# Nanobody replacements against a single-strand DNA-binding protein

The target is a single-strand DNA-binding protein from Pseudonocardiaceae.

Target sequence: MIGNLKIDQRATFAGLVFLSCEAKREMGSDRQATTKDGQLKWEVQVLGAVRNQFGQLSNEVIKVGIVARQNPAEGIAPFTPCELGDFEVGVMEKTKKNPDGTERIVGVTVWFRATEIVLAAGAAGKAA

The binder is a 112-residue nanobody (VHH), starting from: EVQLVESGGGLVQAGGSLRLSCVASGIDIEDRFLAWYRQPPGNERDWVATIGEDWTGYADSVKGRFTVSRDNAKNTLYLQMNSLEPEDTATYYCWDFKYKIWGQGTLVTVSS

The predicted pose of the binder on its target:
Amino acid sequence: MIGNLKIDQRATFAGLVFLSCEAKREMGSDRQATTKDGQLKWEVQVLGAVRNQFGQLSNEVIKVGIVARQNPAEGIAPFTPCELGDFEVGVMEKTKKNPDGTERIVGVTVWFRATEIVLAAGAAGKAA
Amino acid sequence: EVQLVESGGGLVQAGGSLRLSCVASGIDIEDRFLAWYRQPPGNERDWVATIGEDWTGYADSVKGRFTVSRDNAKNTLYLQMNSLEPEDTATYYCWDFKYKIWGQGTLVTVSS
Repeated sequence: MIGNLKIDQRATFAGLVFLSCEAKREMGSDRQATTKDGQLKWEVQVLGAVRNQFGQLSNEVIKVGIVARQNPAEGIAPFTPCELGDFEVGVMEKTKKNPDGTERIVGVTVWFRATEIVLAAGAAGKAA
Repeated sequence: EVQLVESGGGLVQAGGSLRLSCVASGIDIEDRFLAWYRQPPGNERDWVATIGEDWTGYADSVKGRFTVSRDNAKNTLYLQMNSLEPEDTATYYCWDFKYKIWGQGTLVTVSS
């Protein structure tokens, strides 16, 4: 099965800006989710301008998972232009078991991952 | 070939106003997010403002004083700067995400 696919974000987006970053919470909990080796999970939202199959531009909020020991968005103001390091999309089949023990596909799950937030200039947007 | 050309910079006294322009060629500004950055003397470039199709965003240091806008027919991005302070002294650049290009910059000097 093919792994996560790399996104060519400059080809995909006419623009990309940072919106927010929150600690990703464990289901039903205030505790921040971690990887198996104890690194913290973050949920980053970005706003991207994308074109549909008819060439029409739309703004899309994209939720992106980042694993980092500290907040990857420290000091970044909303609407600061950005790129995402190693920006990927994953796709997985949702399956259910039939009565005979075989599996059937009932949908797909899509998720986005990146390693960091990369700013256009060497400095982050600063809060006053 | 994609080019961005900033203009409208100059010397102004504190409390004054300036309007900067960024004329784009080789791209349509309507189709993208565009941004203003500034580089104070001896410092890194800092984000100032971004404009999208139906929204704008501003750095906290300029909120309420600066307004980003565009004229799609002239393919031109604007930055209206009011209530200027000496801390606004910088070279101002416009920037395009897709081609990762900067203009040449326009110098704004705010005297006390």

The site lies mainly on target strands, around Ala14 to Val17, Leu47 to Arg51, Leu57 to Asn59 and Phe79 to Glu83. It also takes in helical Arg10 and the alanine-rich tail from Ala120 onward. Numbering is sequential along each chain and follows no antibody scheme.

Every structure and binding outcome here is computed rather than measured. Each mutant is built on the running best, initially the starting design.

## 1. Phe97→Gln

With Phe97→Gln in CDR3, the predicted association of the binder with the target improves. The phenyl ring lies against target Arg10, Phe13, Gly15, Leu16 and Glu83. Glutamine keeps only the Leu16 packing but hydrogen-bonds to the backbone of target Leu16 and Cys82. Binder Phe33 also loses contact with target Leu47.

The amide probably helps by satisfying backbone groups that a phenyl ring can only cover. This mutant becomes the running best.

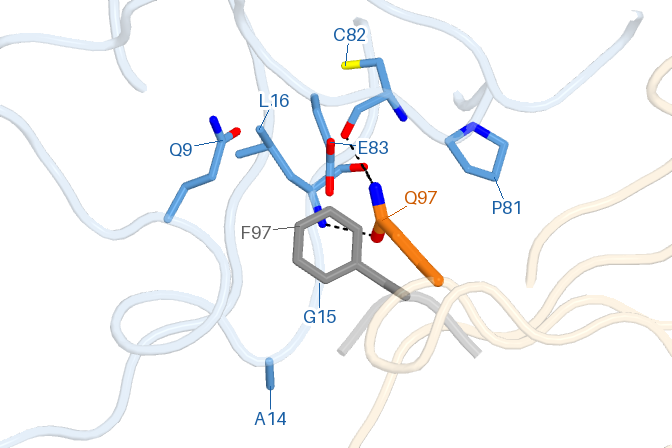
Binder Phe97→Gln, with the old side chain in gray, the new one in orange and target residues, including Leu16, Cys82 and Glu83, in blue. The close-ups each come from a single predicted structure, whose polar contacts are dashed; the discussion ignores those that don't recur across predictions.

## 2. Tyr99→Asp

The binder takes Tyr99→Asp in CDR3; predicted affinity matches the running best. Tyrosine only grazes target Arg10, whereas aspartate forms a salt bridge with it. Binder Lys98 adds hydrogen bonds to the backbone of target Arg10 and Phe13, and binder Gln97 meets target Pro81. The cost of stripping water from the charged groups may cancel these gains. Tyr99 stays.

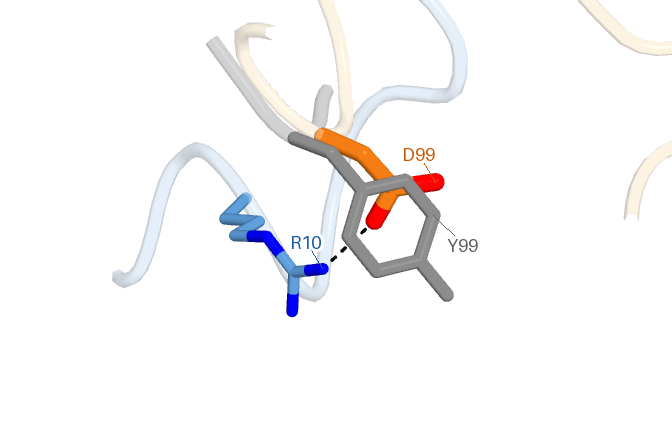
Binder Tyr99→Asp beside target Arg10.

## 3. Trp95→Met

Trp95→Met, in CDR3, seems to hurt modelled binding. Tryptophan spans target Pro81 and Ala120, while methionine reaches only Pro81. New contacts from binder Gln97 to target Pro81, and from binder Lys98 to target Arg10 and Ala14, do not compensate. The broad, rigid indole probably fills the space between strand and tail better than a flexible chain. Trp95 is kept.

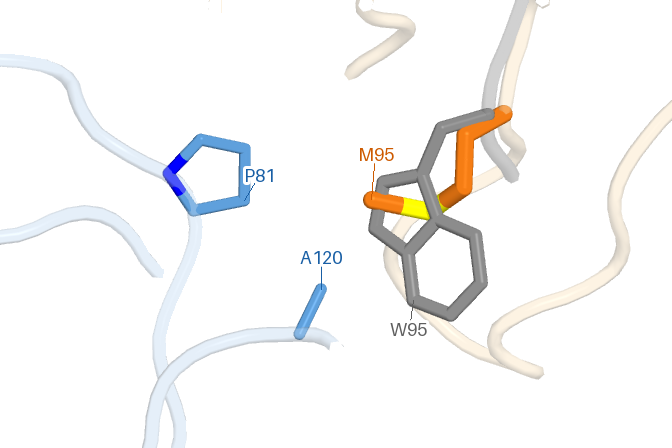
Binder Trp95→Met with target Pro81 and Ala120.

## 4. Asp54→Tyr

The computed binding verdict on Asp54→Tyr in CDR2 is steady. Aspartate hydrogen-bonds to target Asn59, and tyrosine finds no lasting partner. However, binder Trp55 picks up a hydrogen bond to that asparagine and binder Ala59 settles against target Ala127, which may offset the loss. The running best keeps Asp54.

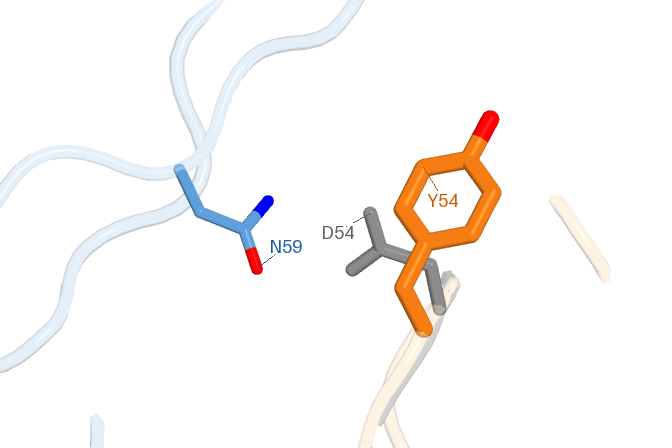
Binder Asp54→Tyr near target Asn59.

## 5. Trp55→Lys

Against the running best, Trp55→Lys in CDR2 likely loses on predicted binding. Tryptophan covers a hydrophobic patch made of target Val17, Leu47 and Phe79. Lysine still reaches Leu47 and Phe79 but misses Val17. A plausible cost is its positive charge, brought to a nonpolar surface with nothing to pair with. The replacement is dropped.

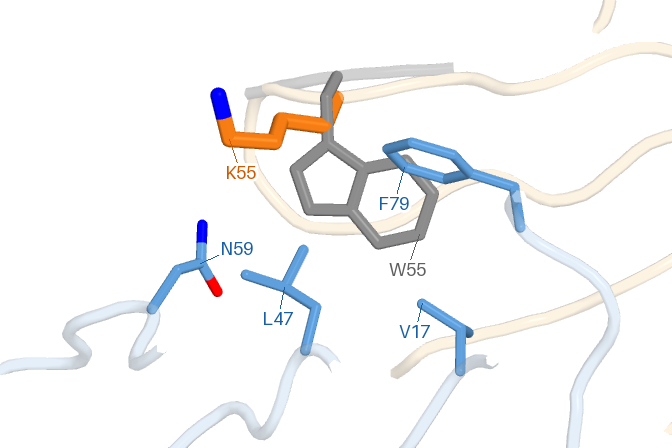
Binder Trp55→Lys among target Val17, Leu47, Asn59 and Phe79.

## 6. Phe33→Leu

With Phe33→Leu in CDR1, the modelled association seems to hold. Both side chains rest on target Gly15, Leu16 and Val17, and leucine trades target Ala49 for Pro81. Binder Asp31 and Glu53 gain contact with target Leu57, and binder Trp55 bonds to target Asn59, while the Asp31 salt bridge to target Arg51 disappears. An aliphatic hydrophobe appears adequate here but offers no advantage, so Phe33 remains.

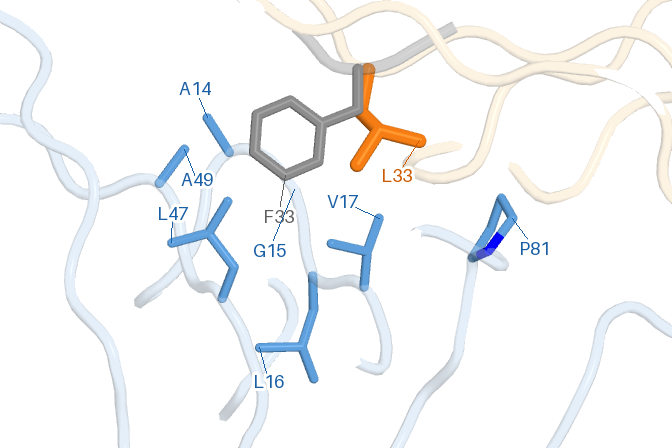
Binder Phe33→Leu with target Gly15, Leu16, Val17, Ala49 and Pro81.

## 7. Tyr99→Phe

This mutant carries Tyr99→Phe in CDR3; expected affinity is level with the running best. Removing the hydroxyl turns a marginal touch on target Arg10 into no persistent contact. The tyrosine seems to contribute little to the interface, leaving little to lose. The running best is unchanged.

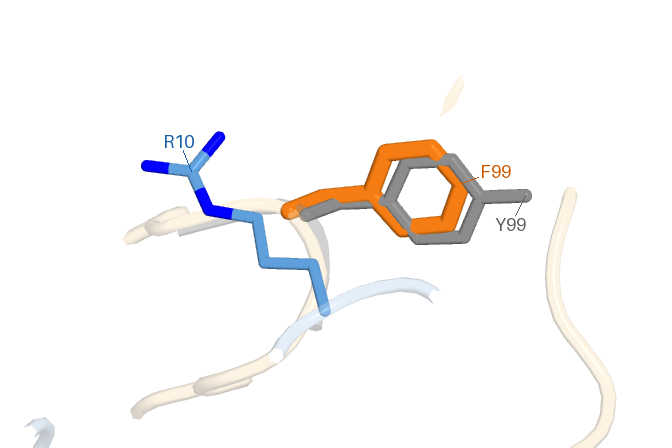
Binder Tyr99→Phe near target Arg10.

## 8. Lys100→Arg

Lys100→Arg, in CDR3, seems not to matter for predicted binding. Lysine forms a salt bridge with target Glu83. Arginine gives this up and lies against target Arg10, bringing like charges together. The exchange looks unfavorable, and the contacts do not readily explain the tie. Lys100 is retained.

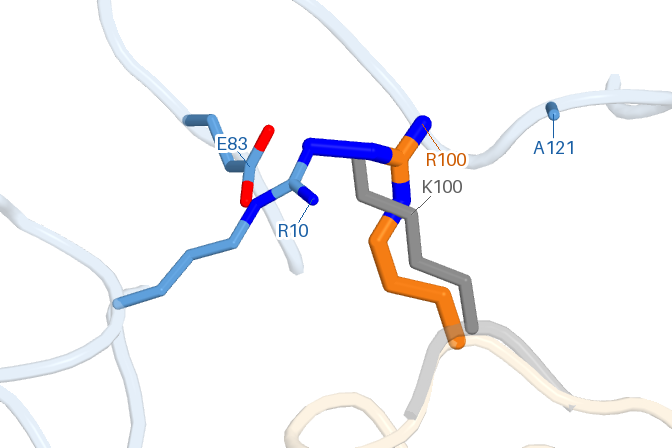
Binder Lys100→Arg with target Arg10, Glu83 and Ala121.

## 9. Asp31→Leu

For Asp31→Leu in CDR1, the predicted binding verdict is steady. The salt bridge to target Arg51 gives way to a hydrogen bond between the leucine's backbone and the same arginine. Binder Lys98 also bonds to the backbone of target Arg10. The charge pair appears dispensable, perhaps because these bonds stand in for it. Asp31 stays.

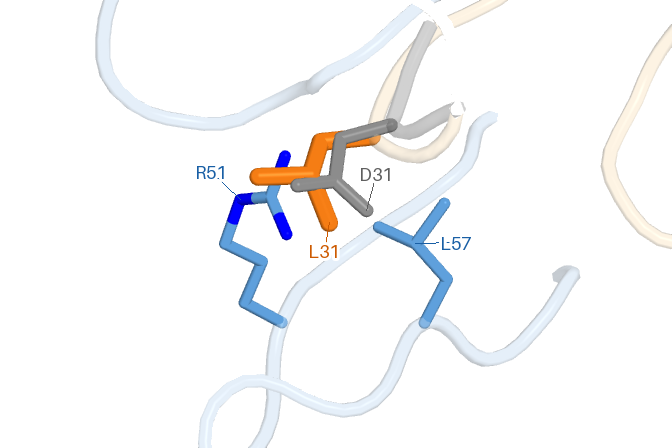
Binder Asp31→Leu beside target Arg51 and Leu57.

## 10. Asp31→Glu

Against the running best, Asp31→Glu likely ties on computed binding. Glutamate keeps the negative charge but loses the salt bridge, only brushing target Ala14, Arg51 and Leu57. Its extra methylene may spoil the pairing geometry. Together with the leucine mutant, this suggests that the bridge adds little. Glutamate is not adopted.

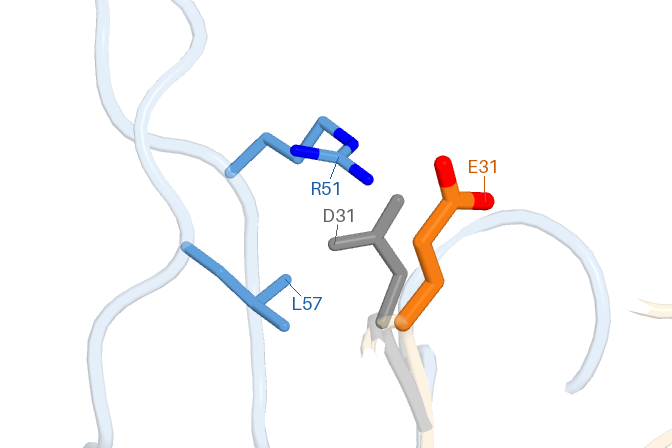
Binder Asp31→Glu beside target Arg51 and Leu57.

## 11. Thr50→Gly

With Thr50→Gly in CDR2, the predicted association deteriorates sharply. Threonine hydrogen-bonds to the backbone of target Phe79. The mutant cannot be placed reliably on the target, so its contacts are unknown.

Glycine removes both the hydroxyl and the side-chain bulk, and it may also loosen the strand leading into the loop. Any of these could contribute to so large a drop. Thr50 is kept.

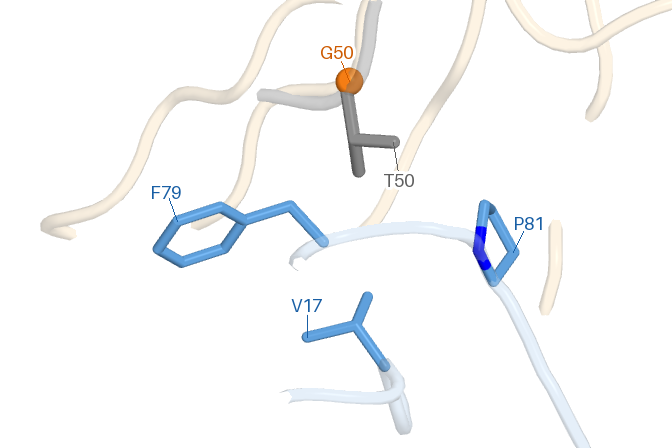
Binder Thr50→Gly, laid onto the earlier design's pose, with target Val17, Phe79 and Pro81.

## 12. Trp55→Leu

The binder takes Trp55→Leu in CDR2; modelled affinity matches the running best. Leucine holds target Leu47 and Phe79 and loses Val17. Binder Asp31 and Phe33 gain contact with target Leu57 and Leu47 respectively, while binder Asp54 loses its bond to target Asn59.

Leucine and lysine touch the same target residues from this position, so their different outcomes point to nonpolar character mattering more than size. Trp55 remains.

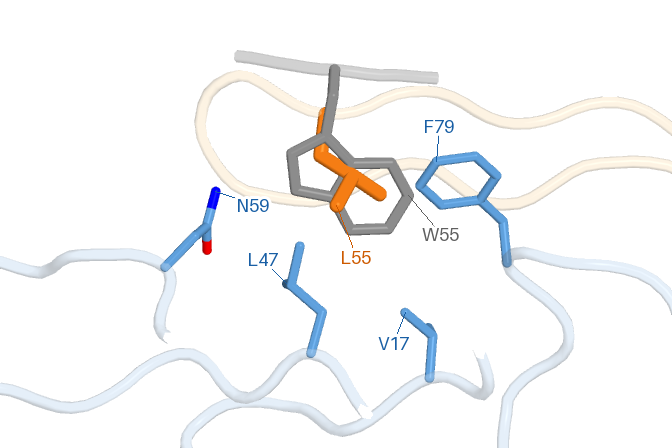
Binder Trp55→Leu among target Val17, Leu47, Asn59 and Phe79.

## 13. Asp54→Glu

Asp54→Glu, in CDR2, seems to make no difference to computed binding. The longer acid loses the hydrogen bond to target Asn59 and makes no stable contact of its own, while binder Ala59 gains one with target Ala127. As with tyrosine, the bond from this position looks optional. Asp54 stays.

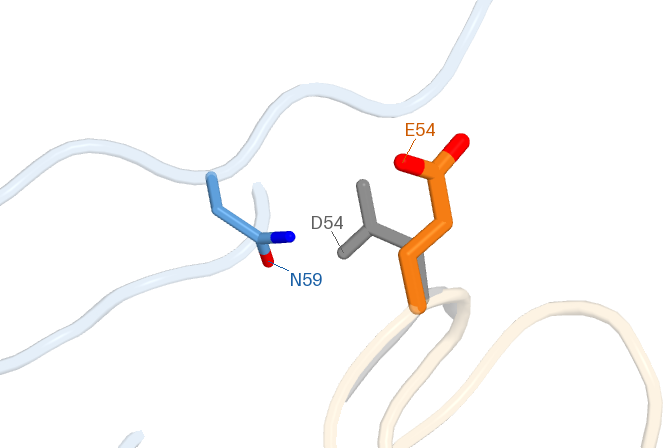
Binder Asp54→Glu near target Asn59.

## 14. Arg32→Lys

The modelled binding verdict on Arg32→Lys in CDR1 is steady. Either side chain only skims target Ala14, and neighboring binder Asp31 gains contact with target Leu57. Exchanging similar charges at the rim probably alters little. The running best keeps Arg32.

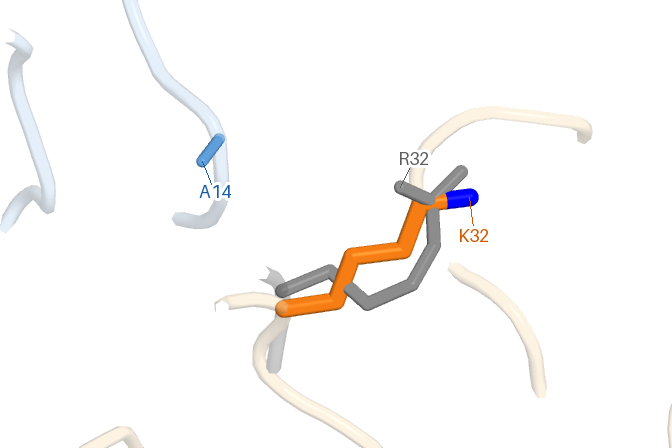
Binder Arg32→Lys near target Ala14.

## 15. Thr50→Val

Against the running best, Thr50→Val in CDR2 is predicted to lose on binding. Valine has nearly the shape of threonine, with a methyl in place of the hydroxyl. It nestles against target Phe79 and Pro81 but cannot make the hydrogen bond to the Phe79 backbone. Binder Trp95 loses target Pro81, although binder Trp55 and Lys98 gain bonds to target Asn59 and Arg10 respectively.

Both valine and glycine lack the hydroxyl, which suggests that this target backbone needs a polar partner. Thr50 is retained.

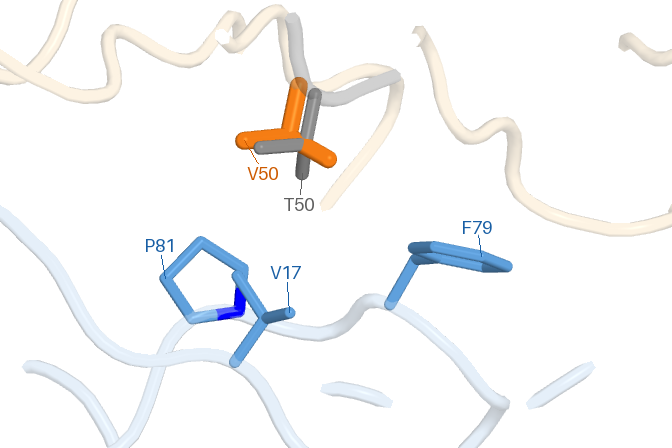
Binder Thr50→Val with target Val17, Phe79 and Pro81.

## 16. Glu53→Leu

With Glu53→Leu in CDR2, the computed association seems to improve. Glutamate hardly reaches target Leu57, whereas leucine sits against Ala49, Leu57 and Ser58. Around it, binder Asp31 meets target Leu57, binder Phe33 meets target Gly48, and binder Trp55 hydrogen-bonds to target Asn59.

A hydrophobic side chain can probably cover this largely nonpolar surface where a carboxylate prefers to stay in water. The mutant, carrying Leu53 and Gln97, becomes the running best.

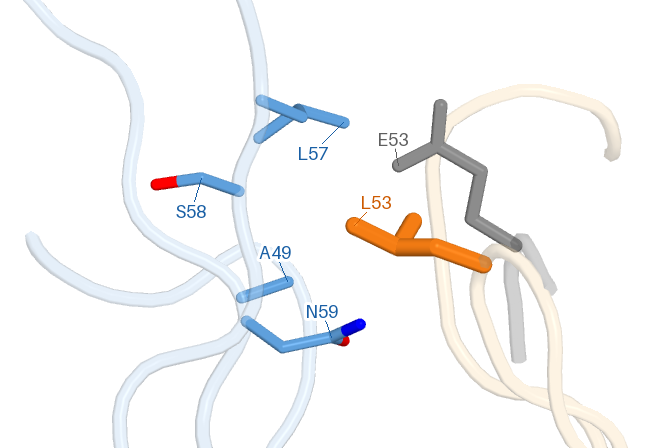
Binder Glu53→Leu with target Ala49, Leu57, Ser58 and Asn59.

## 17. Lys98→Tyr

This mutant adds Lys98→Tyr in CDR3; predicted affinity is level with the new running best. The residue's backbone hydrogen bond to target Arg10 survives, and the ring adds packing against that arginine. Binder Asp31 loses its bridge to target Arg51, and binder Ala35 parts from target Pro81. Gains and losses may balance. Lys98 stays.

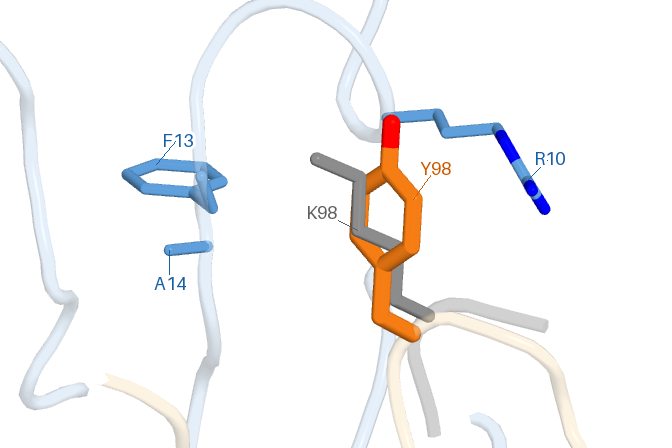
Binder Lys98→Tyr with target Arg10, Phe13 and Ala14.

## 18. Leu53→Ile

Leu53→Ile, in CDR2, seems neutral for predicted binding. Isoleucine keeps target Leu57 but gives up Ala49 and Ser58. Its backbone bonds to target Asn59 as binder Asp54 lets go of that residue. Nonpolar contact with Leu57, common to both isomers, may be what counts. Leu53 is kept.

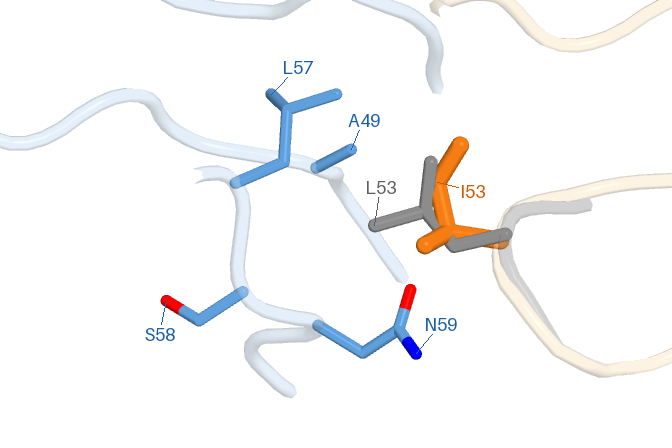
Binder Leu53→Ile with target Ala49, Leu57, Ser58 and Asn59.

## 19. Ala59→Tyr

For Ala59→Tyr in CDR2, the computed binding verdict is steady. Alanine touches target Ala127 and Ala128 in the tail, while tyrosine lies on target Ala77 instead. Binder Asp31, Ala35 and Arg38 lose their respective contacts with target Arg51, Pro81 and Ala128. The tie suggests that these are minor or that the ring makes up for them. Ala59 remains.

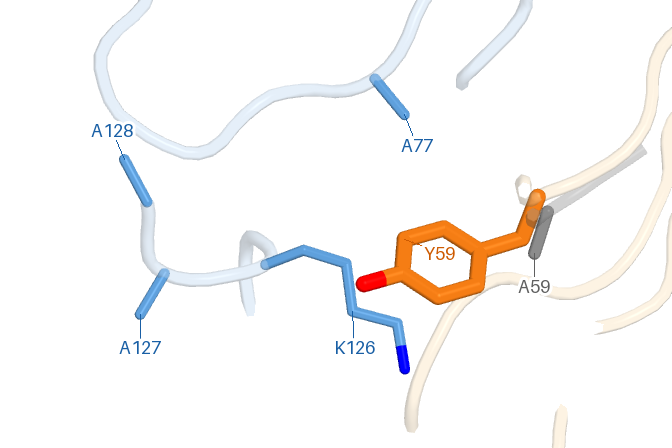
Binder Ala59→Tyr with target Ala77, Lys126, Ala127 and Ala128.

## The resulting design

The best design overall carries Phe97→Gln and Glu53→Leu. It is predicted to bind far better than the starting design, and its interface is modelled with confidence.

Final sequence: EVQLVESGGGLVQAGGSLRLSCVASGIDIEDRFLAWYRQPPGNERDWVATIGLDWTGYADSVKGRFTVSRDNAKNTLYLQMNSLEPEDTATYYCWDQKYKIWGQGTLVTVSS

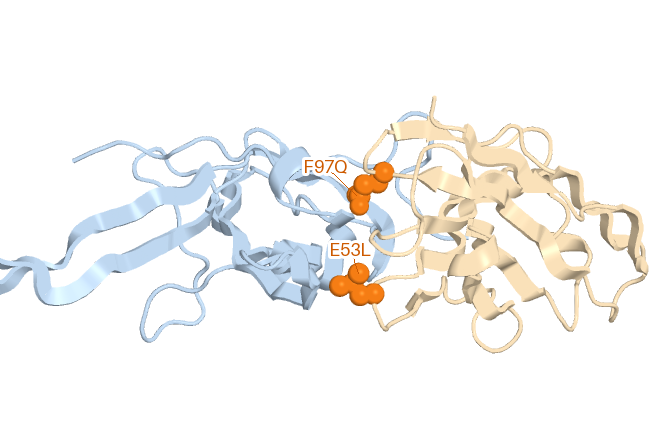
The whole final complex, with the target in pale blue, the binder in pale orange and the Leu53 and Gln97 side chains as orange spheres.

## What this target wants from a binder

The predictions favor neutral polar side chains facing the target's available backbone groups. Binder Thr50 bonds to target Phe79, and binder Gln97 to target Leu16 and Cys82. At both positions, a nonpolar residue with more packing fares worse.

On the hydrophobic strand surface, they favor nonpolar side chains. Binder position 53 takes leucine or isoleucine against target Leu57, position 55 takes tryptophan or leucine over target Leu47 and Phe79, and position 33 takes phenylalanine or leucine over target Gly15 to Val17. Binder position 95 prefers tryptophan, spanning target Pro81 and Ala120. Framework residues Tyr37, Trp47 and Trp102 of the binder also line the interface, though no mutant tests them.

The replacements tried at binder positions 31, 32, 54, 59 and 98 to 100 leave predicted binding about the same, even when a salt bridge is made or broken. The predictions disfavor lysine at 55, methionine at 95 and loss of the hydroxyl at 50, above all to glycine.